The target is a HEAT repeat domain-containing protein from Deinococcus; the sequence shown may be only one domain of it. The binder is a nanobody, and residues are numbered straight along each chain as shown, not by an antibody scheme.

Target sequence: MMTAVHDLLATALSRRVASTDALGALGLLLEAARATQPAGDDGGLADLLPPELARHRLTDTERRKVIAELSRTLRRQRTLNHSLIWALNKSADPVILPVLERALKSEQQDAASEALNGLALFWPDSAAAVEHAAQSGQGDVKAQAQDLLERGRQADNK

Starting binder: EVQLVESGGGLVQAGESLRLSCAASGSSFYYYQMGWYRQPPGKQREGVAAIDSPGITGYAESVKGRFAISKANAKNTVYLQMNSLRPEDTAVYYCKVDYFLEEYWGQGTQVTVSS

Modelled complex:
């Protein structure tokens, strides 16, 4: 039941760099768990899944555990892992908002950028955080936030 | 609005290589997912390769080991290196970008592989 998902979590959260594929697989499982209808196209990322999980749908318990463990790990990291943030974003679960807002404040541009990608999923609830980054952010993250703010305002007007 | 311009298609012999490029307009290079799809003659469009913002990649089984996707974030450009081409790789190849609640498609580039 949970053994394969637990093993994948353990692999993804190890200190090894090769764990990026395992984080990719967890992101796919989190994304699949929220799908209510099939996407029109497949995209090709499915080859990251271990065979025993290729058609697995996370239970609510498994999903919450994955989100909780990824969030807890990210909160403890000195050097934020932007692939971990990416995997959390695939959940589209509002419970990750505090972790994304924290990551957005990071001096690491890759982590802050990925957090901003995640915050965009929660528009318009995320508008204040995006606006702050558009005004007070730095470098590429500021430019990204300005673009998202513009696009969010266009979406609101529709 | 994001506009996508594909290039690099053409006619080649089986076993040869091609490199496709897709340049995205605009200031953002932090796209949610970028990828390549293809539509073979008389068939439905299918996914070929994808790359996400942290560089996580995936491939259709039929192209794994022969094709490589990569990106240059500074240029808002995604690439598809296609090696060991086969006649069954003949298709119109499309670039796709997912960004902020929307998806964007290029107009396609023809790849024809003769035997």
């Amino acid at each position: 039941m949970m053994t394969a998902v637990h093993d994948l979590l353990a692999t993804a959260l190890s200190r090894r760099v090769a764990s990026t594929d395992a984080l990719g697989a967890l992101g796919l499982l989190l994304e699949a768990a929220r799908a209510t209808q099939p996407a029109g196209d497949d995209g090709g990322l499915a080859d990251l899944l271990p065979p025993e999980l290729a058609r697995h749908r996370l239970t609510d318990t498994e999903r919450r555990k994955v989100i909780a463990e990824l969030s807890r790990t990210l909160r403890r990291q000195r050097t934020l892992n932007h692939s971990l943030i990416w995997a959390l974003n695939k959940s589209a679960d509002p419970v990750i908002l505090p972790v994304l807002e924290r990551a957005l404040k990071s001096e690491q541009q890759d982590a802050a950028s990925e957090a901003l990608n995640g915050l965009a999923l929660f528009w318009p609830d995320s508008a204040a955080a995006v606006e702050h980054a558009a005004q007070s952010g730095q470098g590429d993250v500021k430019a990204q936030a300005q673009d998202l703010l513009e696009r969010g305002r266009q979406a609101d007007n529709k | 609005e994001v506009q996508l311009v594909e290039s690099g298609g053409g006619l080649v012999q089986a076993g040869e290589s091609l490199r496709l490029s897709c340049a995205a307009s605009g200031s953002s290079f932090y796209y949610y997912q970028m990828g390549w799809y293809r539509q073979p003659p008389g068939k439905q469009r299918e996914g070929v390769a994808a790359i996400d913002s942290p560089g996580i990649t995936g491939y259709a089984e039929s192209v794994k080991g022969r094709f490589a996707i990569s990106k240059a974030n500074a240029k808002n450009t995604v690439y598809l290196q296609m090696n060991s081409l086969r006649p069954e790789d003949t298709a119109v190849y499309y670039c796709k970008v997912d960004y902020f609640l929307e998806e964007y498609w290029g107009q396609g580039t023809q790849v024809t592989v003769s035997s």

Both the structures and the effects described here are computed, with each effect judged from the predicted binding interface; nothing has been measured.

### Trial 1: Phe100Tyr

The first parent is the starting binder. The change is in CDR3, where the binder's Phe100 lies against Ala120, Leu148, Arg151 and Gly152 of the target. Tyrosine keeps the aromatic ring and adds a hydroxyl.

Predicted affinity falls, and the parent stays. The model does not place Tyr100 with confidence, so its new contacts can't be read. A likely reason is that the added polar group suits this largely nonpolar patch less well than a plain ring.

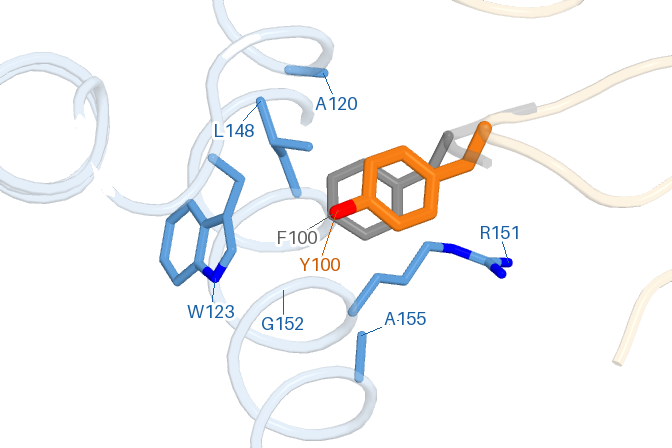
Phe100Tyr, with the old side chain in gray, the new one in orange and target residues in blue, including Ala120, Leu148, Arg151 and Gly152. In every panel, a dashed line is a polar contact in that particular model; some don't hold up in repeat predictions, and the text doesn't count them.

### Trial 2: Pro54Asp

Pro54 is in CDR2. In the parent it packs against the target's His82, Ser83 and Trp86. Aspartate replaces that compact, nonpolar side chain with a negatively charged one.

The change is expected to reduce affinity, so the starting binder remains the parent. Asp54 has no reliably modelled position. The probable cost is the nonpolar packing against Trp86, which a charged carboxylate is poorly suited to replace.

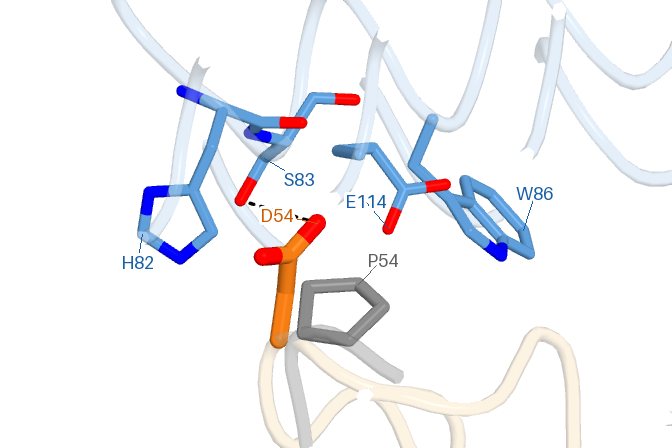
Pro54Asp near target residues His82, Ser83, Trp86 and Glu114.

### Trial 3: Tyr104Asn

Tyr104, in CDR3, makes a hydrogen bond to the target's Arg151. Asparagine is also polar, but smaller and without the ring.

Predicted affinity stays about level, which is not enough to replace the parent. Asn104 makes no lasting contact with the target, so the bond to Arg151 disappears at almost no predicted cost. That suggests this bond contributes little in this design.

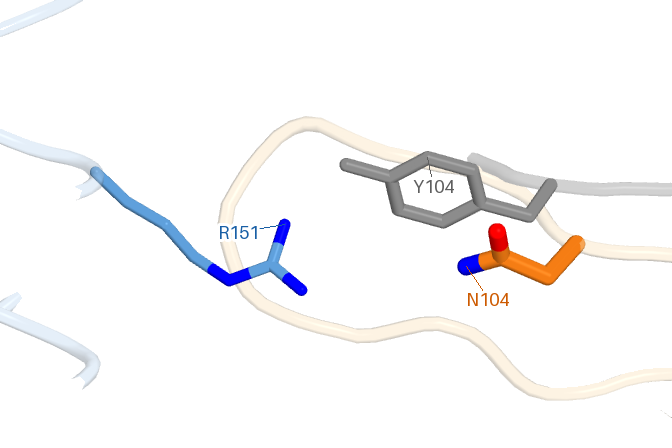
Tyr104Asn near target residue Arg151.

### Trial 4: Asp52Glu

Asp52 is in CDR2. It hydrogen-bonds to and packs on the target's Trp86, and forms a salt bridge with Lys90. Glutamate carries the same negative charge on a side chain one carbon longer.

Predicted affinity rises by a large margin, and the binder with Glu52 becomes the parent. Glu52 keeps the hydrogen bond, the packing on Trp86 and the salt bridge, and now also packs on Leu45. Elsewhere, the backbone of the binder's Gly47 gains a hydrogen bond to Asp41. The extra length probably helps by adding contact without giving up the charge pairing with Lys90.

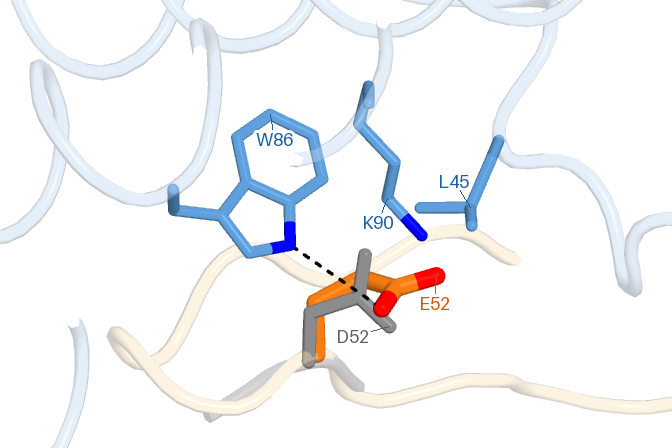
Asp52Glu near target residues Leu45, Trp86 and Lys90.

### Trial 5: Ser28Asn/Tyr32Lys

Both changes are in CDR1, and neither Ser28 nor Tyr32 has a steady contact with the target in the parent. Asn28 would be a larger polar residue; Lys32 would swap a ring for a flexible, positively charged chain.

The pair is expected to enhance affinity, and both changes are carried forward. Lys32 now packs on Asn117, while Asn28 still has no steady contact. In CDR3, Phe100 gains Asn117 and Gln144, and Leu101 gains Ala120. In exchange, Tyr37 loses Asp41, Ala50 loses Leu45, and the Gly47 bond to Asp41 goes. The fuller CDR3 packing may explain the gain, but the trial cannot divide the credit between the two changes.

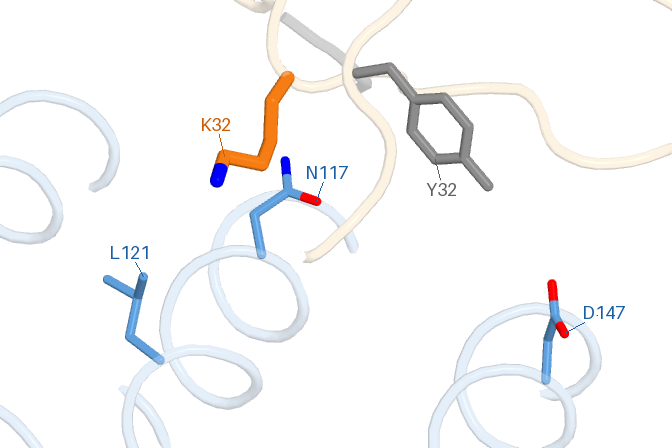
Tyr32Lys near target residues Asn117, Leu121 and Asp147.

### Trial 6: Pro54Gly

The parent now carries Asn28, Lys32 and Glu52. Its Pro54 still packs on His82, Ser83 and Trp86. Glycine removes the side chain altogether.

Predicted affinity drops steeply, and Pro54 is kept. The backbone of Gly54 makes hydrogen bonds to His82, Ser83 and Glu114; Ser53 gains one to Asn117, and Ile56 touches Gly24 and Ser83. Against that, Tyr30 loses Ser113, Lys32 loses Asn117 and Tyr99 loses Asp147. The new hydrogen bonds apparently do not make up for the missing nonpolar side chain.

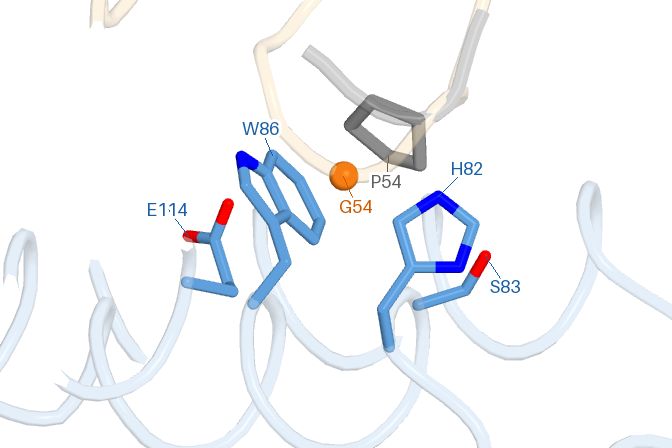
Pro54Gly near target residues His82, Ser83, Trp86 and Glu114.

### Trial 7: Lys32Tyr/Glu52Asp

This pair puts back the starting residues at two positions. In the parent, Lys32 packs on Asn117, while Glu52 packs on Leu45 and Trp86, hydrogen-bonds to Trp86 and pairs with Lys90.

The result is a far lower predicted affinity, and the parent is unchanged. Tyr32 has no steady contact. Asp52 keeps Trp86 and Lys90 but loses Leu45. The whole binder shifts: Ile56 reaches Thr20 and Gly24 and Tyr99 reaches Leu148, while Tyr30 loses Ser113 and Phe100 loses Asn117. The shift also relieves a closeness of like charges between the binder's Glu61 and the target's Asp47, without rescuing the design. The shorter acid's lost packing is a plausible contributor, though the two changes are not separated here.

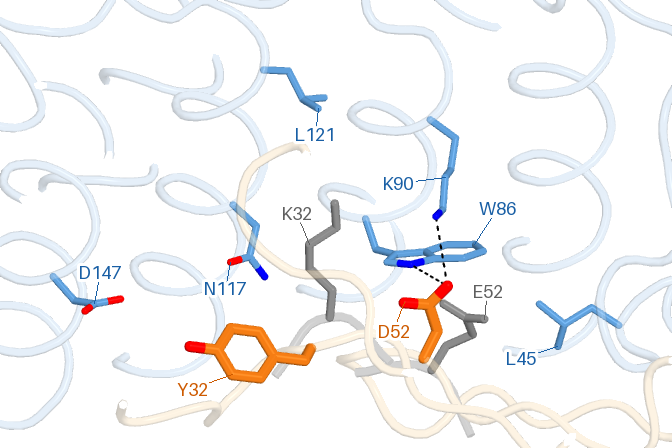
Glu52Asp and Lys32Tyr near target residues including Leu45, Trp86, Lys90 and Asn117.

### Trial 8: Asn28Asp/Ser53Asp

Asn28, in CDR1, has no steady contact in the parent. Ser53, in CDR2, hydrogen-bonds to Glu114. Both changes introduce a negative charge.

Predicted affinity falls heavily, so neither is kept. Asp28 sits close to the target's Asp140, and the backbone of Asp53 bonds to Trp86 in place of the Ser53 link to Glu114. The pose moves; Ala50 gains Leu45 and Ile56 gains Gly24, but Lys32 and Phe100 both lose Asn117, and Tyr59 loses a backbone bond with Gly44. Placing acids near an already acidic part of the target is the likely problem, with the share of each change unknown.

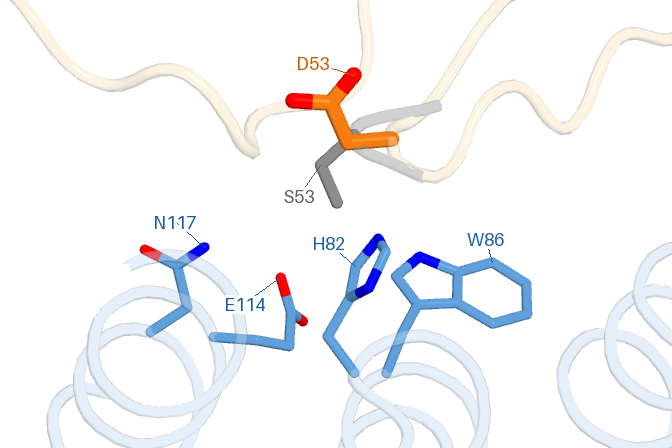
Ser53Asp near target residues His82, Trp86, Glu114 and Asn117.

### Trial 9: Ser27Tyr

Ser27, in CDR1, makes no steady contact in the parent. Tyrosine offers a large aromatic side chain in its place.

This change is expected to reduce affinity, and Ser27 stays. Tyr27 does find a partner, packing on Ala143, and Ala50 and Ile56 pick up Leu45 and Gly24. But Phe100 loses Asn117 and Gln144, and Leu101 loses Ala120. The bulk added in CDR1 may come at the expense of CDR3 packing.

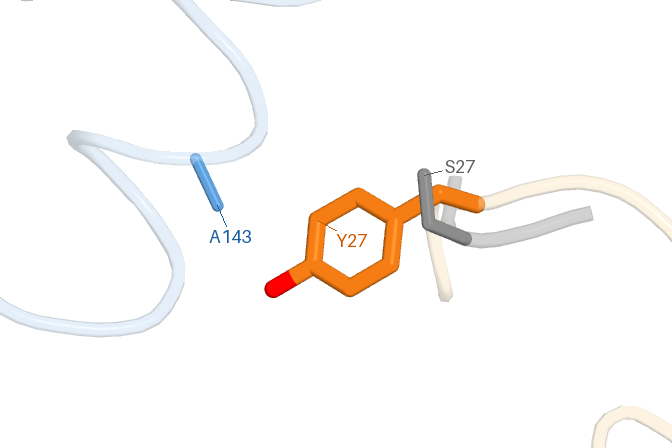
Ser27Tyr near target residue Ala143, with the old binder laid onto the new pose.

### Trial 10: Ser27Phe/Phe29Arg

Here two CDR1 residues change together. Ser27 has no steady contact in the parent, and Phe29 only grazes Asp140 and Gln144. Arginine at 29 brings a positive charge toward an acidic residue.

Predicted affinity falls, and the parent holds. Arg29 does form a salt bridge with Asp140, while Phe27 makes no steady contact. Meanwhile Tyr99 loses Asp147 and Phe100 loses Asn117. The new charge pair seems not to repay those CDR3 losses, but the trial cannot say which change causes them.

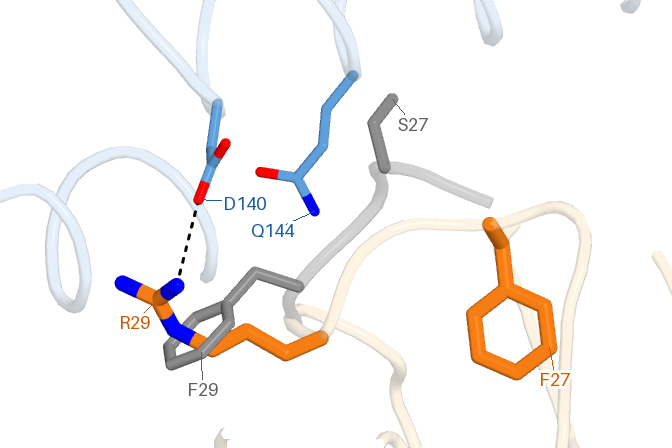
Phe29Arg and Ser27Phe near target residues Asp140 and Gln144.

### Trial 11: Tyr30Leu/Ser53Phe

In the parent, Tyr30 of CDR1 packs on Asp110 and Ser113, and Ser53 of CDR2 hydrogen-bonds to Glu114. Both replacements are nonpolar.

The pair is expected to reduce affinity severely, and is dropped. Neither Leu30 nor Phe53 is placed with confidence, so the contacts give no detailed explanation. Swapping polar groups for greasy ones beside Asp110 and Glu114 is a reasonable suspect, with the blame undivided.

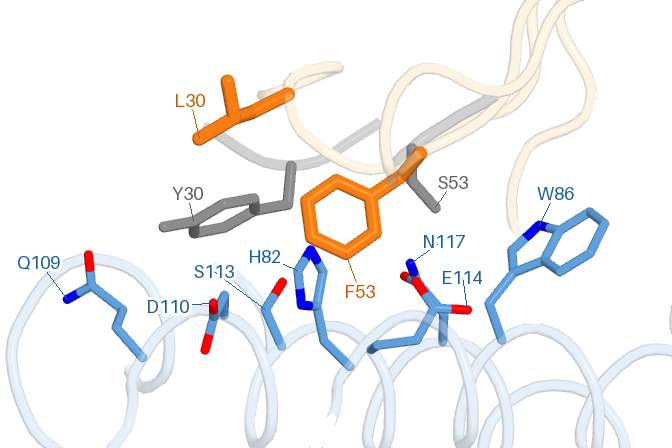
Tyr30Leu and Ser53Phe near target residues including Trp86, Asp110, Ser113 and Glu114.

### Trial 12: Tyr30Leu/Leu101Ile

Tyr30 again packs on Asp110 and Ser113 in the parent. Leu101, in CDR3, packs on Ala120 and Leu121; isoleucine has the same size but a different branching.

Predicted affinity again falls a long way, leaving the parent in place. Both new residues lack steady contacts. Phe100 loses Asn117 and Gln144 but gains Gly152, and Ile56 gains Gly24. The closeness of Glu61 to Asp47 also disappears, with no visible benefit. Lost packing at both sites fits the result, but the individual effects remain tangled.

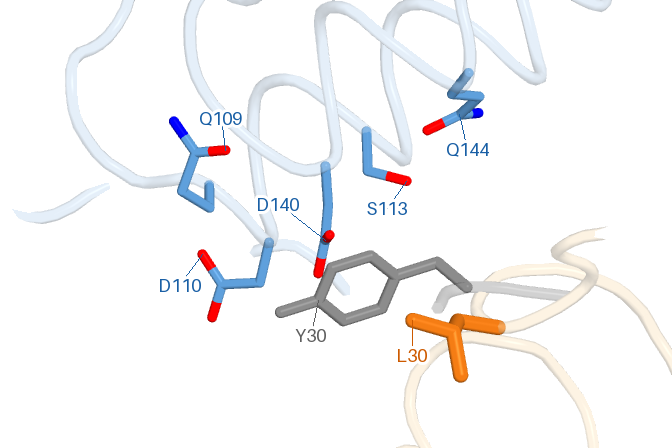
Tyr30Leu near target residues including Asp110, Ser113, Asp140 and Gln144.

### Trial 13: Asn28Thr

Asn28 has no steady contact with the target in the parent. Threonine is another small, uncharged polar residue.

There is essentially no change in predicted affinity, and Asn28 remains. Thr28 makes no steady contact either, which probably explains why the swap matters so little.

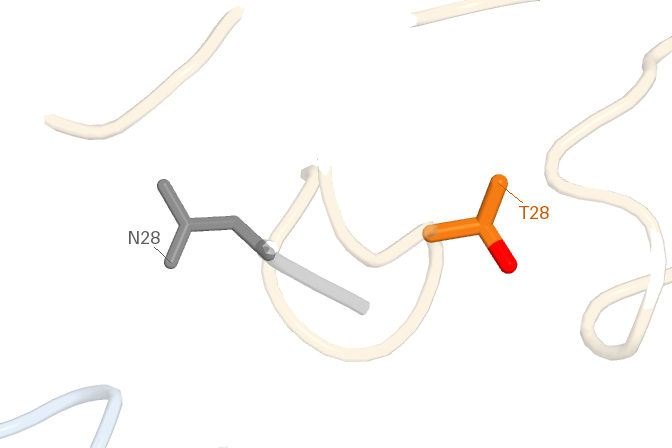
Asn28Thr, with the old binder laid onto the new pose and no target residue close enough to be drawn.

### Trial 14: Thr57Val

Thr57, in CDR2, only brushes Leu45 in the parent. Valine has a similar shape but lacks the hydroxyl.

The prediction is for weaker binding, so Thr57 stays. Val57 brushes Leu48 instead, and Leu101, over in CDR3, loses Ala120 and Leu121. Those lost contacts fit the decline, but nothing in the structure shows why a change at 57 should cause them.

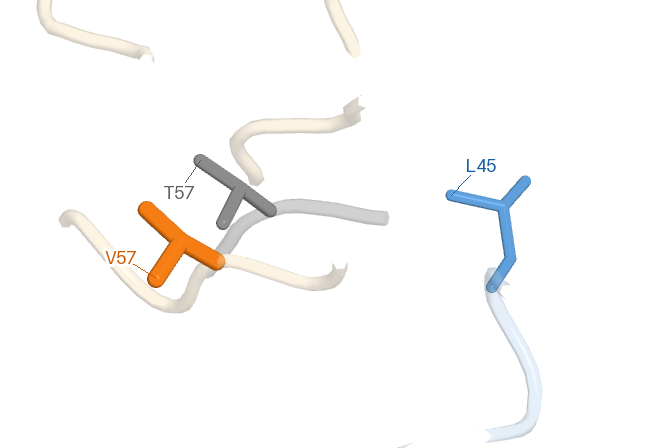
Thr57Val near target residue Leu45.

### Trial 15: Ser53Leu/Tyr59Trp

Both changes are in CDR2. In the parent, Ser53 hydrogen-bonds to Glu114, and Tyr59 makes backbone-to-backbone hydrogen bonds with Gly43 and Gly44.

Predicted affinity falls sharply, and the parent survives. Leu53 packs on Ser83 and Trp86, while Pro54 loses His82, Ser83 and Trp86 entirely. Trp59 bonds through its backbone to Leu48 instead. The binder shifts, bringing Ile56 to Thr20 and Phe100 to Gly152. It looks as though Leu53 displaces Pro54 from its site, though Trp59 may share responsibility.

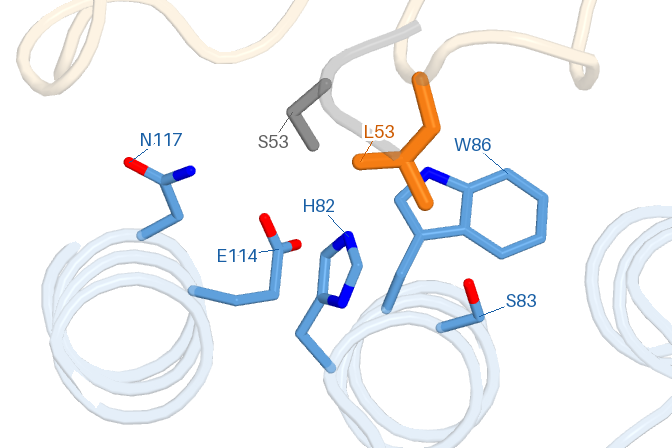
Ser53Leu near target residues including His82, Ser83, Trp86 and Glu114.

### Trial 16: Ile56Arg

Ile56, in CDR2, packs on Trp86 in the parent. Arginine is longer and positively charged.

This change is expected to reduce affinity greatly, and it is not kept. Arg56 packs on both Gly24 and Trp86, yet the pose shifts: Glu52 loses Leu45 and Tyr59 loses its bond with Gly44. Glu61 also moves away from Asp47. A charge with no modelled salt bridge is probably a poor fit where the parent relies on nonpolar packing.

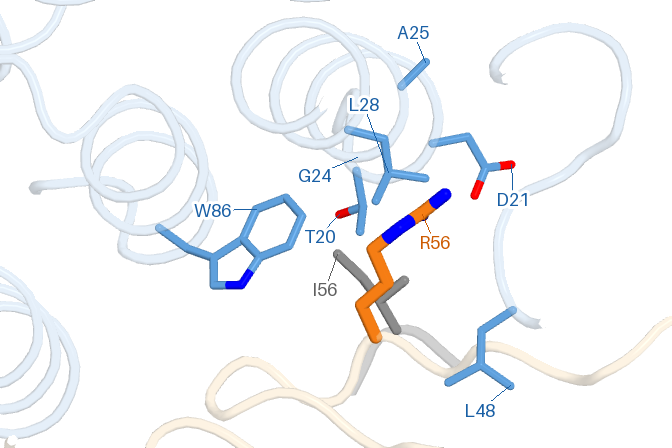
Ile56Arg near target residues including Thr20, Asp21, Gly24 and Trp86.

### Trial 17: Ile56Tyr

The same Ile56, packed on Trp86, is now replaced by tyrosine, which is large and aromatic but uncharged, with one polar hydroxyl.

Predicted affinity rises, and Tyr56 joins the parent. Its side chain hydrogen-bonds to the backbone of Thr20 and Gly24, and it packs on Thr20, Gly24, Leu48 and Trp86. In CDR1, the Asn28 backbone gains a hydrogen bond to Gln144, and Tyr30 bonds to and packs on Glu114. Glu61 no longer crowds Asp47. A ring that packs broadly and also bonds through its hydroxyl likely suits this mixed surface.

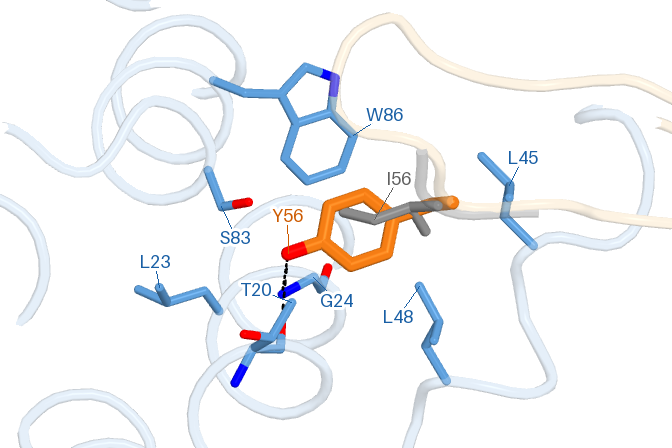
Ile56Tyr near target residues including Thr20, Gly24, Leu48 and Trp86.

### Trial 18: Pro54Phe/Gly58Leu

Both positions are in CDR2. In the parent, Pro54 packs on His82, Ser83 and Trp86, and Gly58 barely reaches Gly43, Gly44 and Leu45. Both replacements add nonpolar bulk.

Predicted affinity falls far below the parent's. Phe54 touches the same three residues as Pro54, and Leu58 packs on Leu45, so the local contacts do not explain the drop. The visible losses are in CDR1: the Asn28 backbone bond to Gln144 and Tyr30's contacts with Glu114. Added bulk may disturb the fit, but the pair leaves its source open.

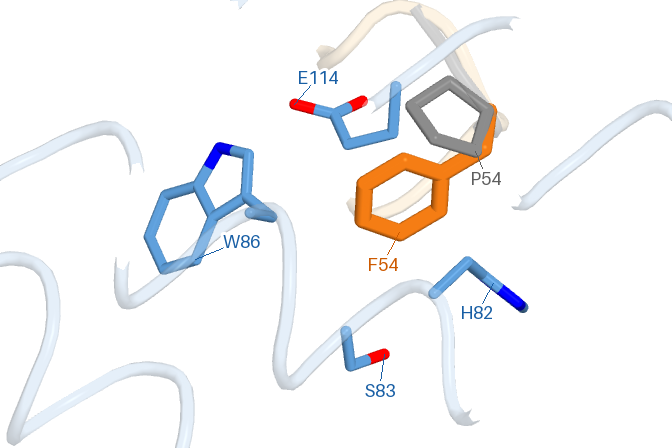
Pro54Phe near target residues His82, Ser83, Trp86 and Glu114, with the old binder laid onto the new pose.

### The best design and what this target wants

The overall best is the parent from trial 17, carrying Ser28Asn, Tyr32Lys, Asp52Glu and Ile56Tyr. Its predicted affinity is far above that of the starting binder.

Final binder: EVQLVESGGGLVQAGESLRLSCAASGSNFYYKQMGWYRQPPGKQREGVAAIESPGYTGYAESVKGRFAISKANAKNTVYLQMNSLRPEDTAVYYCKVDYFLEEYWGQGTQVTVSS

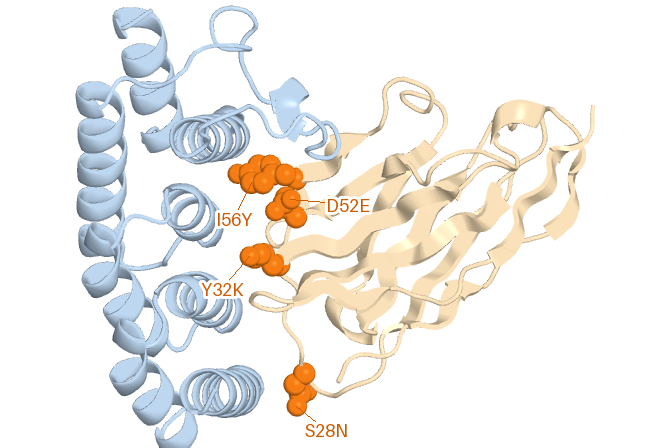
The whole final complex, with the target pale blue, the binder pale orange and the side chains that differ from the start shown as orange spheres.

The predictions favor a CDR2 centered on the target's Trp86. Position 52 wants an acid that pairs with Lys90, and glutamate is preferred to aspartate. Position 54 wants proline: aspartate and glycine each do worse alone, and phenylalanine fails alongside Gly58Leu. Position 56 favors tyrosine, which packs widely and bonds to the backbone of Thr20 and Gly24; arginine is strongly disfavored. At 53, serine is the safe choice, since aspartate, phenylalanine and leucine all appear in losing pairs.

In CDR3, position 100 favors phenylalanine over tyrosine against Ala120, Leu116 and Leu148. Leu101 is best kept for its nonpolar packing, though isoleucine was tried only beside Tyr30Leu. Tyr104 looks replaceable, at least in the starting binder.

In CDR1, Tyr30 seems worth keeping near Ser113 and Glu114, though both tests of leucine were paired. Lysine at 32 is supported only together with Asn28. Position 28 accepts asparagine or threonine; aspartate is suspect near Asp140.

The broad cautions are to avoid new acids beside the target's acidic residues, bulk at 27, and trades that gain one contact while loosening CDR3. An added contact, even a salt bridge, does not guarantee a better prediction.